The target is a DUF4258 domain-containing protein from Fibrobacteraceae, possibly a single domain of the full protein.

Target sequence: MNIRISDHAKQHMASCSITEQEVRDLFDEKIPVVKAYQSKEYEDCIEILAEISGKYCKIVYSYITNTVTTAFKLRKNQWLKLTK

Starting nanobody (VHH), numbered sequentially along the chain: QVQLVETGGGLVQAGGSLRLSCAASGNISGASRLGWYRQAPGKQRELVAAIDLFGVLTYADSVQGRFTISRDNAKNAVYLQMNSLTPEDTAVYFCNALIQGSSTGGGLEDYWGQGTQVTVSS

The predicted pose of the binder on its target:
Amino acid sequence: MNIRISDHAKQHMASCSITEQEVRDLFDEKIPVVKAYQSKEYEDCIEILAEISGKYCKIVYSYITNTVTTAFKLRKNQWLKLTK
Amino acid sequence: QVQLVETGGGLVQAGGSLRLSCAASGNISGASRLGWYRQAPGKQRELVAAIDLFGVLTYADSVQGRFTISRDNAKNAVYLQMNSLTPEDTAVYFCNALIQGSSTGGGLEDYWGQGTQVTVSS
Repeated sequence: MNIRISDHAKQHMASCSITEQEVRDLFDEKIPVVKAYQSKEYEDCIEILAEISGKYCKIVYSYITNTVTTAFKLRKNQWLKLTK
Repeated sequence: QVQLVETGGGLVQAGGSLRLSCAASGNISGASRLGWYRQAPGKQRELVAAIDLFGVLTYADSVQGRFTISRDNAKNAVYLQMNSLTPEDTAVYFCNALIQGSSTGGGLEDYWGQGTQVTVSS
């Protein structure tokens, strides 16, 4: 699947050492998704939780624009609460 | 190009069940979202149920617990199981797919079926 990644998401990914290829690998089913759910915070988005290269990550994807709108690293306690 | 064809509509008594099917002519496994919408006379088209590429489900509040959306990638189809039907469910039901077009560079295209009538008598 050929997703778009916004400039905003690229900036956050860079600051968290998440590469564009890792995000694309997630959408190509090369990296397992731990949990996904409809975002309560972002309209028309899903939030995707995955462990990527030892990092607990949240990826926000708009299914109406086919765009990853942001992506960032979670703290372990946030991860545990979201994936319980 | 993807063509969507709905089947399974008809007349049913209140409390009854129907199963709608949506057959696609093109591959829908990569769709960002697949869904069912409905439109009653004099009303705007509204979302009924949707499933995204990661399997996240969304239902309208009015159908939660009564309707179930599902997909069968092997048959390239989407289904809507409708239970405990009421006259307020009377509408034309449309299948919808949001799919990346081959020439859009990441853009999505909406595909819609022609619709199937569901009529629930009291």

All structures are computed, and shifts in binding reflect how a prediction model rates each variant's interface, not any measurement.

## Step 1: E109->Y

The change E109->Y, in the binder's CDR3, is predicted to impair binding severely relative to the starting design. E109 has no lasting contact with the target, and the tyrosine variant cannot be placed reliably, so contacts do not explain the loss. The starting design remains the incumbent, meaning the best design so far.

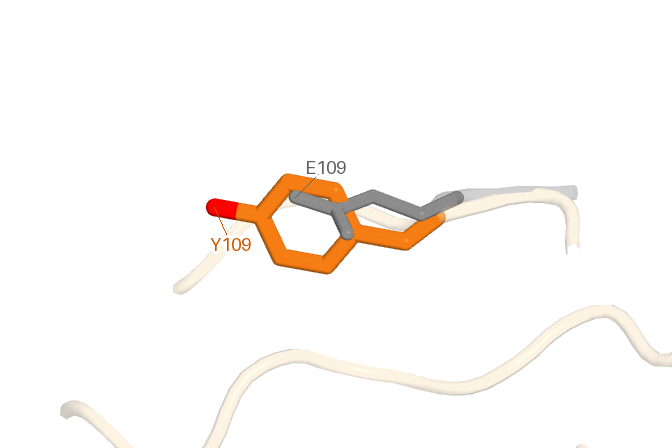
E109->Y, with no target residue near enough to draw; close-ups show the old side chain in gray, the new one in orange and target residues in blue. The close-ups each come from a single predicted structure, whose polar contacts are dashed; the text follows the consensus of the predictions, so the two can differ.

## Step 2: G107->Y

With G107->Y, also in CDR3, the modelled interaction gets weaker. The glycine only grazes the target's R4. Tyrosine adds a large ring and restricts a flexible backbone, but the variant's pose is too uncertain to show whether either matters. The change is dropped.

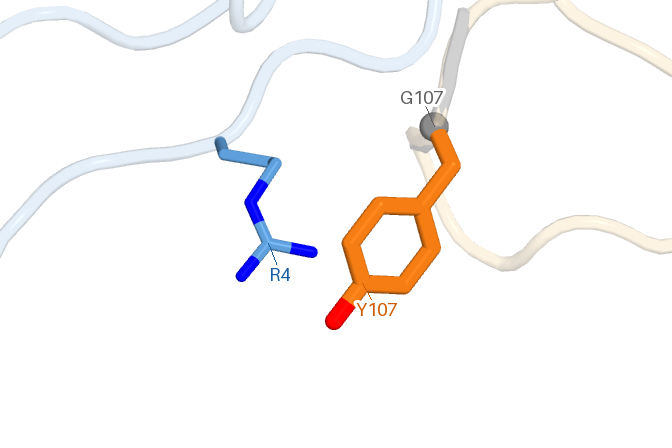
G107->Y beside the target's R4.

## Step 3: S32->M

S32->M, in CDR1, underperforms the incumbent in silico. The serine rests against the target's Y63 and hydrogen-bonds to its backbone. Methionine is longer and has no hydroxyl, so it probably gives up that bond while needing more room, although no dependable pose confirms this. Serine stays.

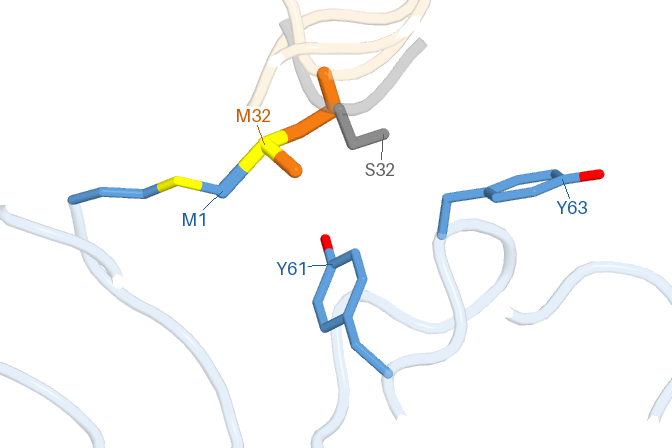
S32->M with the target's M1, Y61 and Y63.

## Step 4: V56->L

Making the change V56->L in CDR2 brings a large predicted loss. The valine lies against A36, Y37, Q38 and I46, all on strands of the target, and the leucine variant has no trustworthy placement. Leucine is also hydrophobic, but it is longer and branches farther from the backbone, which suggests that shape matters on this surface. The incumbent is unchanged.

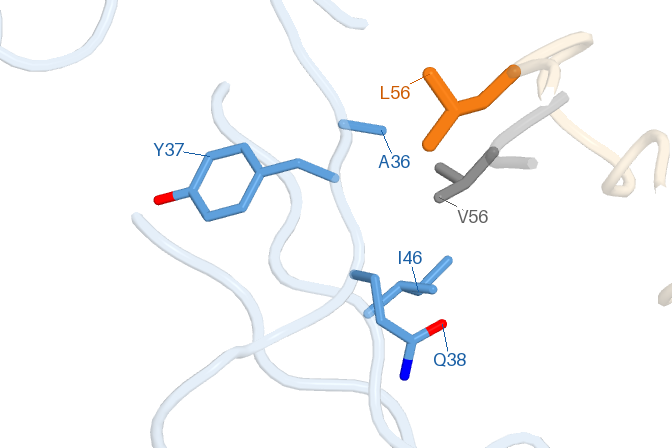
V56->L with the target's A36, Y37, Q38 and I46.

## Step 5: V56->E

V56->E is predicted to impair binding sharply. The model no longer settles on how the two proteins meet. Glutamate is longer than valine and would put a charge against the target's nonpolar A36 and I46, so both shape and the cost of shedding water may count against it. Valine is retained.

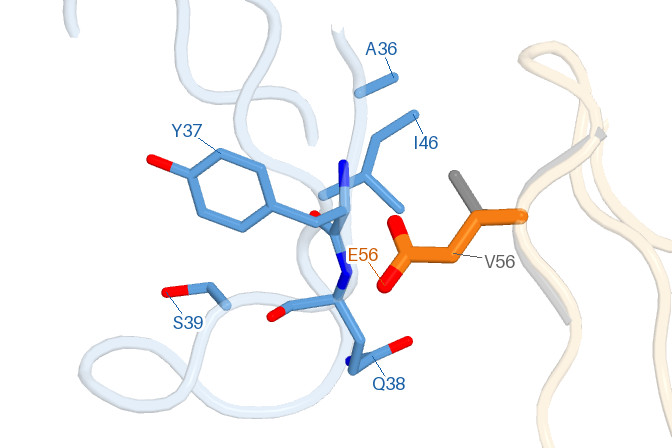
V56->E, laid onto the incumbent's pose, with the target's A36, Y37, Q38, S39 and I46.

## Step 6: S32->L

Back in CDR1, S32->L makes the modelled interaction much weaker, and the change is discarded. Like methionine, leucine cannot reproduce a hydroxyl's hydrogen bond to the backbone of the target's Y63, and the complex again comes out uncertain. Together the two results suggest that a bulky hydrophobic side chain fits poorly here.

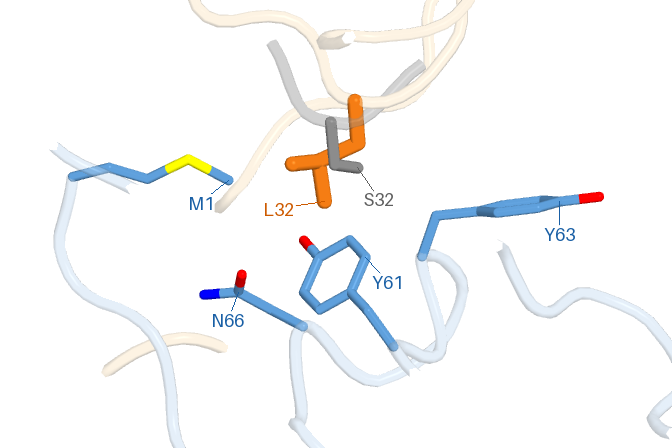
S32->L with the target's M1, Y61, Y63 and N66.

## Step 7: V56->I + L108->H

The pair V56->I + L108->H underperforms by a wide margin in silico. In the incumbent, V56 covers the target's strands, while L108 in CDR3 leans on the target's I64 and N66. Isoleucine adds one carbon at the first site, and histidine brings a polar ring to the second. With two changes and no reliable pose, the loss cannot be assigned to either, and neither is kept.

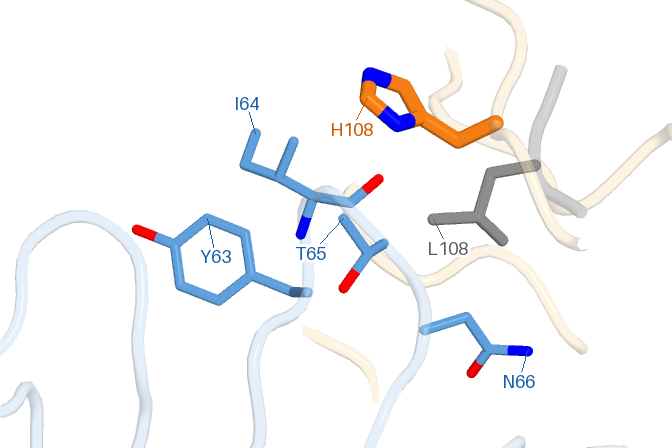
L108->H, one of the two changes, with the target's Y63, I64, T65 and N66.

## Step 8: L108->G

L108->G leaves predicted binding about the same. Leucine's contacts with the target's I64 and N66 shrink to a glancing touch on I64, but other binder residues shift. L98 now meets I64, and Q100 leaves the target's N2 to lie against N66 and hydrogen-bond to the backbone of Y63.

The leucine side chain therefore looks dispensable, perhaps because the rest of CDR3 can compensate. With no gain, the incumbent stands.

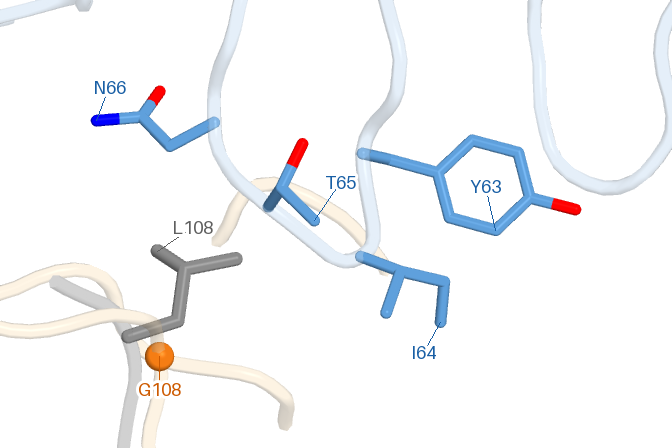
L108->G with the target's Y63, I64, T65 and N66.

## Step 9: V56->M

A steep predicted loss follows V56->M. Methionine is nonpolar and flexible, yet the variant finds no convincing arrangement to replace valine's fit against the target's A36, Y37, Q38 and I46. Leucine, glutamate and methionine all reach farther than valine and all lack its branch next to the backbone, so a compact side chain seems to be preferred. The change is set aside.

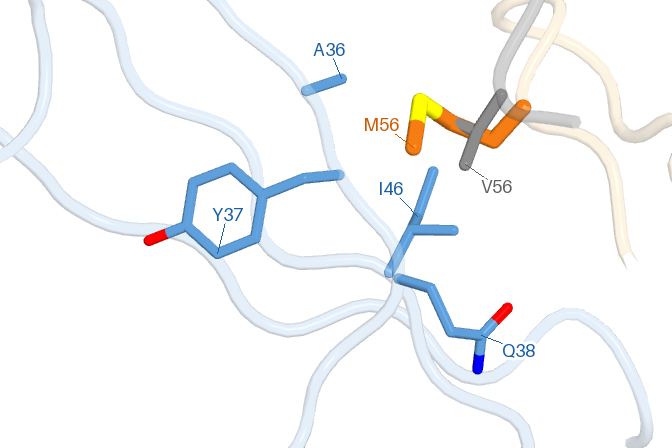
V56->M with the target's A36, Y37, Q38 and I46.

## Step 10: L108->Y

Under L108->Y, the modelled interaction becomes far weaker. Leucine's contacts with the target's I64 and N66 give way to a complex the model cannot resolve. Since glycine is tolerated here, losing leucine is unlikely to be the cause, and a large rigid ring more plausibly crowds the target's loop. The starting design is still the incumbent.

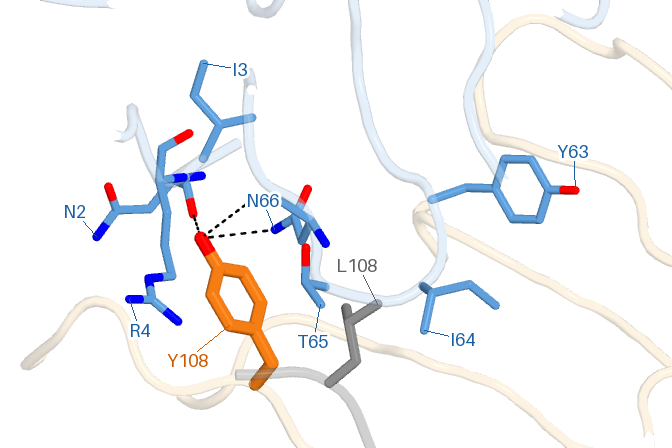
L108->Y with the target's N2, I3, R4, Y63, I64, T65 and N66.

## Step 11: G107->F

G107->F is predicted to improve binding. Where glycine only brushes the target's R4, phenylalanine rests against it, and the binder's L98 gains a contact with the target's I64. An aromatic ring suits arginine, since it can lie along the aliphatic chain or the flat charged tip.

That pairing may contribute, but it cannot be the whole explanation, because tyrosine offers a similar ring and underperforms in step 2. The contacts do not show why the hydroxyl makes such a difference. The F107 variant becomes the incumbent.

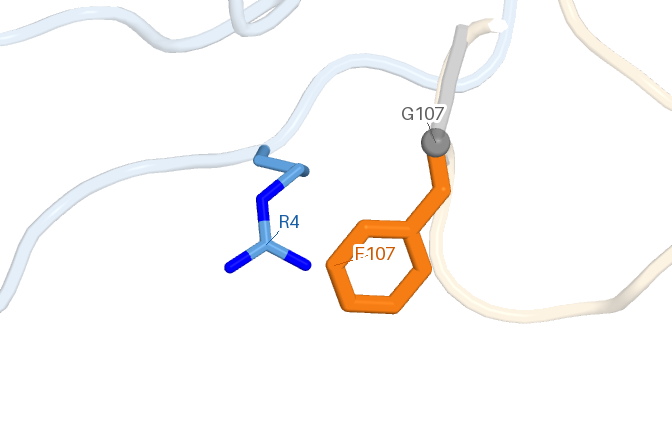
G107->F beside the target's R4.

## Step 12: L108->N

Added to the F107 design, L108->N outperforms it in silico. Leucine in that design touches the target's I64, T65 and N66. Asparagine keeps the N66 contact and forms a hydrogen bond to the backbone of Y63. Nearby, the binder's L98 picks up a contact with Y63, while its S32 moves its hydrogen bond from the Y63 backbone to the target's Y61, which it now also lies against.

A small amide plausibly suits this partly polar stretch, offering a hydrogen bond without the bulk of tyrosine. N108 joins F107 in the incumbent.

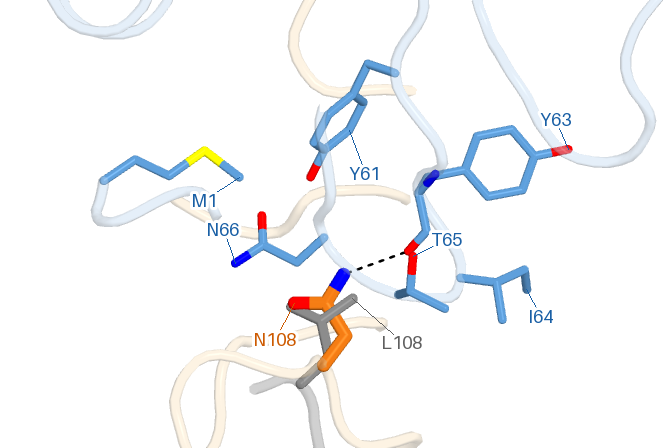
L108->N with the target's M1, Y61, Y63, I64, T65 and N66.

## Step 13: V56->M + T58->Y

Two CDR2 changes together, V56->M + T58->Y, give a heavy predicted loss. In the incumbent, V56 sits on the target's A36, Y37 and Q38, and T58 makes only faint contact with Q38. The double variant cannot be positioned with any certainty. V56->M is already damaging alone in step 9 and could account for the result, so little can be inferred about tyrosine at 58. Both changes are dropped.

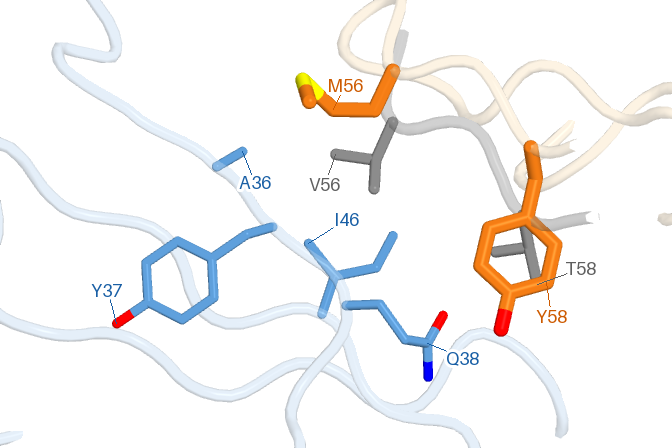
V56->M + T58->Y with the target's A36, Y37, Q38 and I46.

## Step 14: Q100->E

Q100->E, in CDR3, is predicted to impair binding greatly. The glutamine lies against the target's N2 and hydrogen-bonds to its backbone, whereas the glutamate variant has no well-defined pose. The two side chains are almost the same shape, but glutamate carries a negative charge and cannot donate a hydrogen bond. Either difference could be responsible, which points to a need for the neutral amide. Q100 stays.

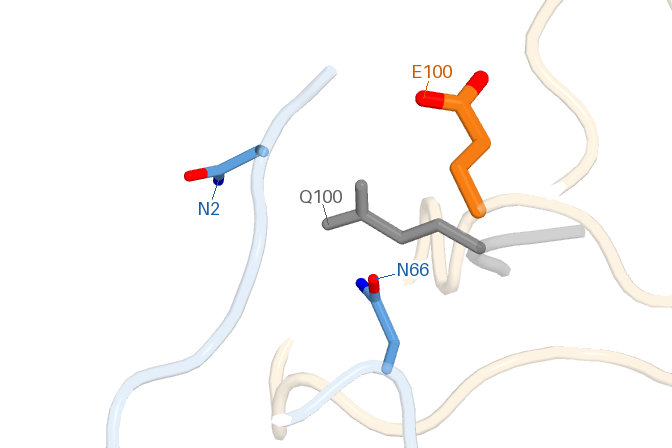
Q100->E, laid onto the incumbent's pose, with the target's N2 and N66.

## Step 15: D52->L

With D52->L in CDR2, the modelled interaction gets stronger. Aspartate touches only the target's I46, while leucine reaches both I46 and Y63. In CDR1, S32 switches its hydrogen bond from the target's Y61 back to the Y63 backbone, and R33 loses its bond to Y63.

The likely benefit is that a nonpolar side chain replaces a charge beside an isoleucine and an aromatic ring, apparently outweighing the lost hydrogen bond. L52 is carried forward with F107 and N108.

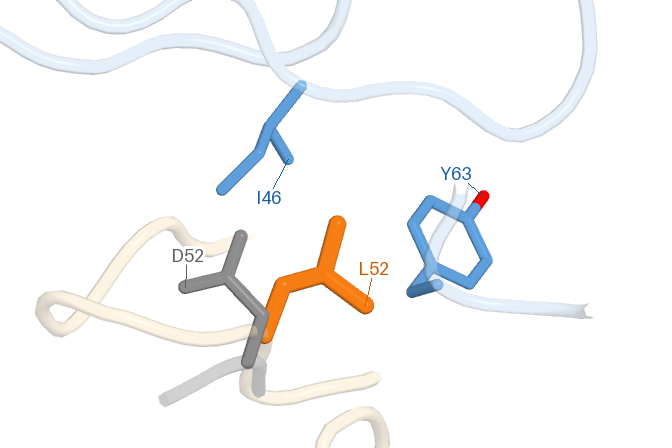
D52->L with the target's I46 and Y63.

## Step 16: L98->F + F107->Y

In CDR3, L98->F + F107->Y yields a predicted gain. L98 contacts the target's Y63 and I64, whereas F98 lies against N66. F107 rests on the target's R4 and T65, but Y107 has no persistent contact at all.

The rest of the interface shifts too. The binder's R33 hydrogen-bonds to the backbone of Y63, its F54 reaches A36 and its T58 meets Y63. S32 loses its contacts with the target's Y61 and Y63, including its hydrogen bond.

The gain may come from this broader resettling, and neither change can be credited alone. Tyrosine at 107, unfavorable in the starting design, is at least compatible with this background. Both changes enter the incumbent.

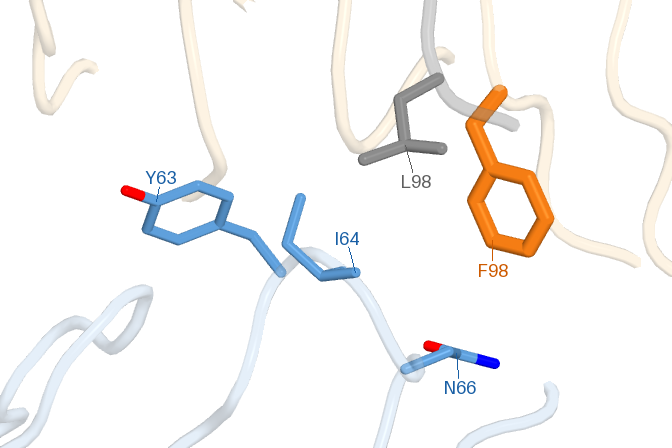
L98->F, one of the two changes, with the target's Y63, I64 and N66.

## The resulting design

The best design overall carries D52->L + L98->F + G107->Y + L108->N. It far outperforms the starting nanobody in silico, and its interface is modelled with confidence.

Final sequence: QVQLVETGGGLVQAGGSLRLSCAASGNISGASRLGWYRQAPGKQRELVAAILLFGVLTYADSVQGRFTISRDNAKNAVYLQMNSLTPEDTAVYFCNAFIQGSSTGGYNEDYWGQGTQVTVSS

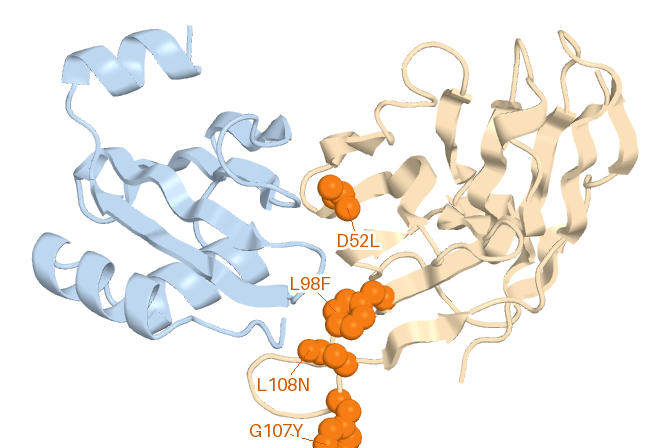
The whole final complex, with the target in pale blue, the binder in pale orange and the side chains that differ from the start as orange spheres.

## What the target wants

The predictions favor a hydrophobic CDR2. The binder's L53 covers the target's M1, F27 and Y61, and F54 covers F27, V33, A36 and I48, although neither position is varied here. Position 52 does better with leucine than aspartate and ends up against the target's Y63. Position 56 favors compact valine on A36, Y37, Q38 and I46, and beside it T58 hydrogen-bonds to Q38 and touches Y63.

Around the target's N2 and N66, the predictions favor neutral amides on CDR3. Q100 hydrogen-bonds to N66 and the N2 backbone while touching M1. N108 also bonds to the N2 backbone in the final model, having first paired with Y63, and G101 adds a backbone-to-backbone bond with N2. F98 rests on N66, and from CDR1, R33 bonds to the backbone of Y63. The value of an aromatic residue at 107 seems to depend on the ring and on the rest of the design, and its contact with the target's R4 is not essential.

The predictions disfavor longer or charged side chains at binder position 56, glutamate at 100 and tyrosine at 108. In the starting design they also disfavor bulky hydrophobic residues at 32 and tyrosine at 109, the latter a reminder that a position with no lasting target contact is not necessarily free to change.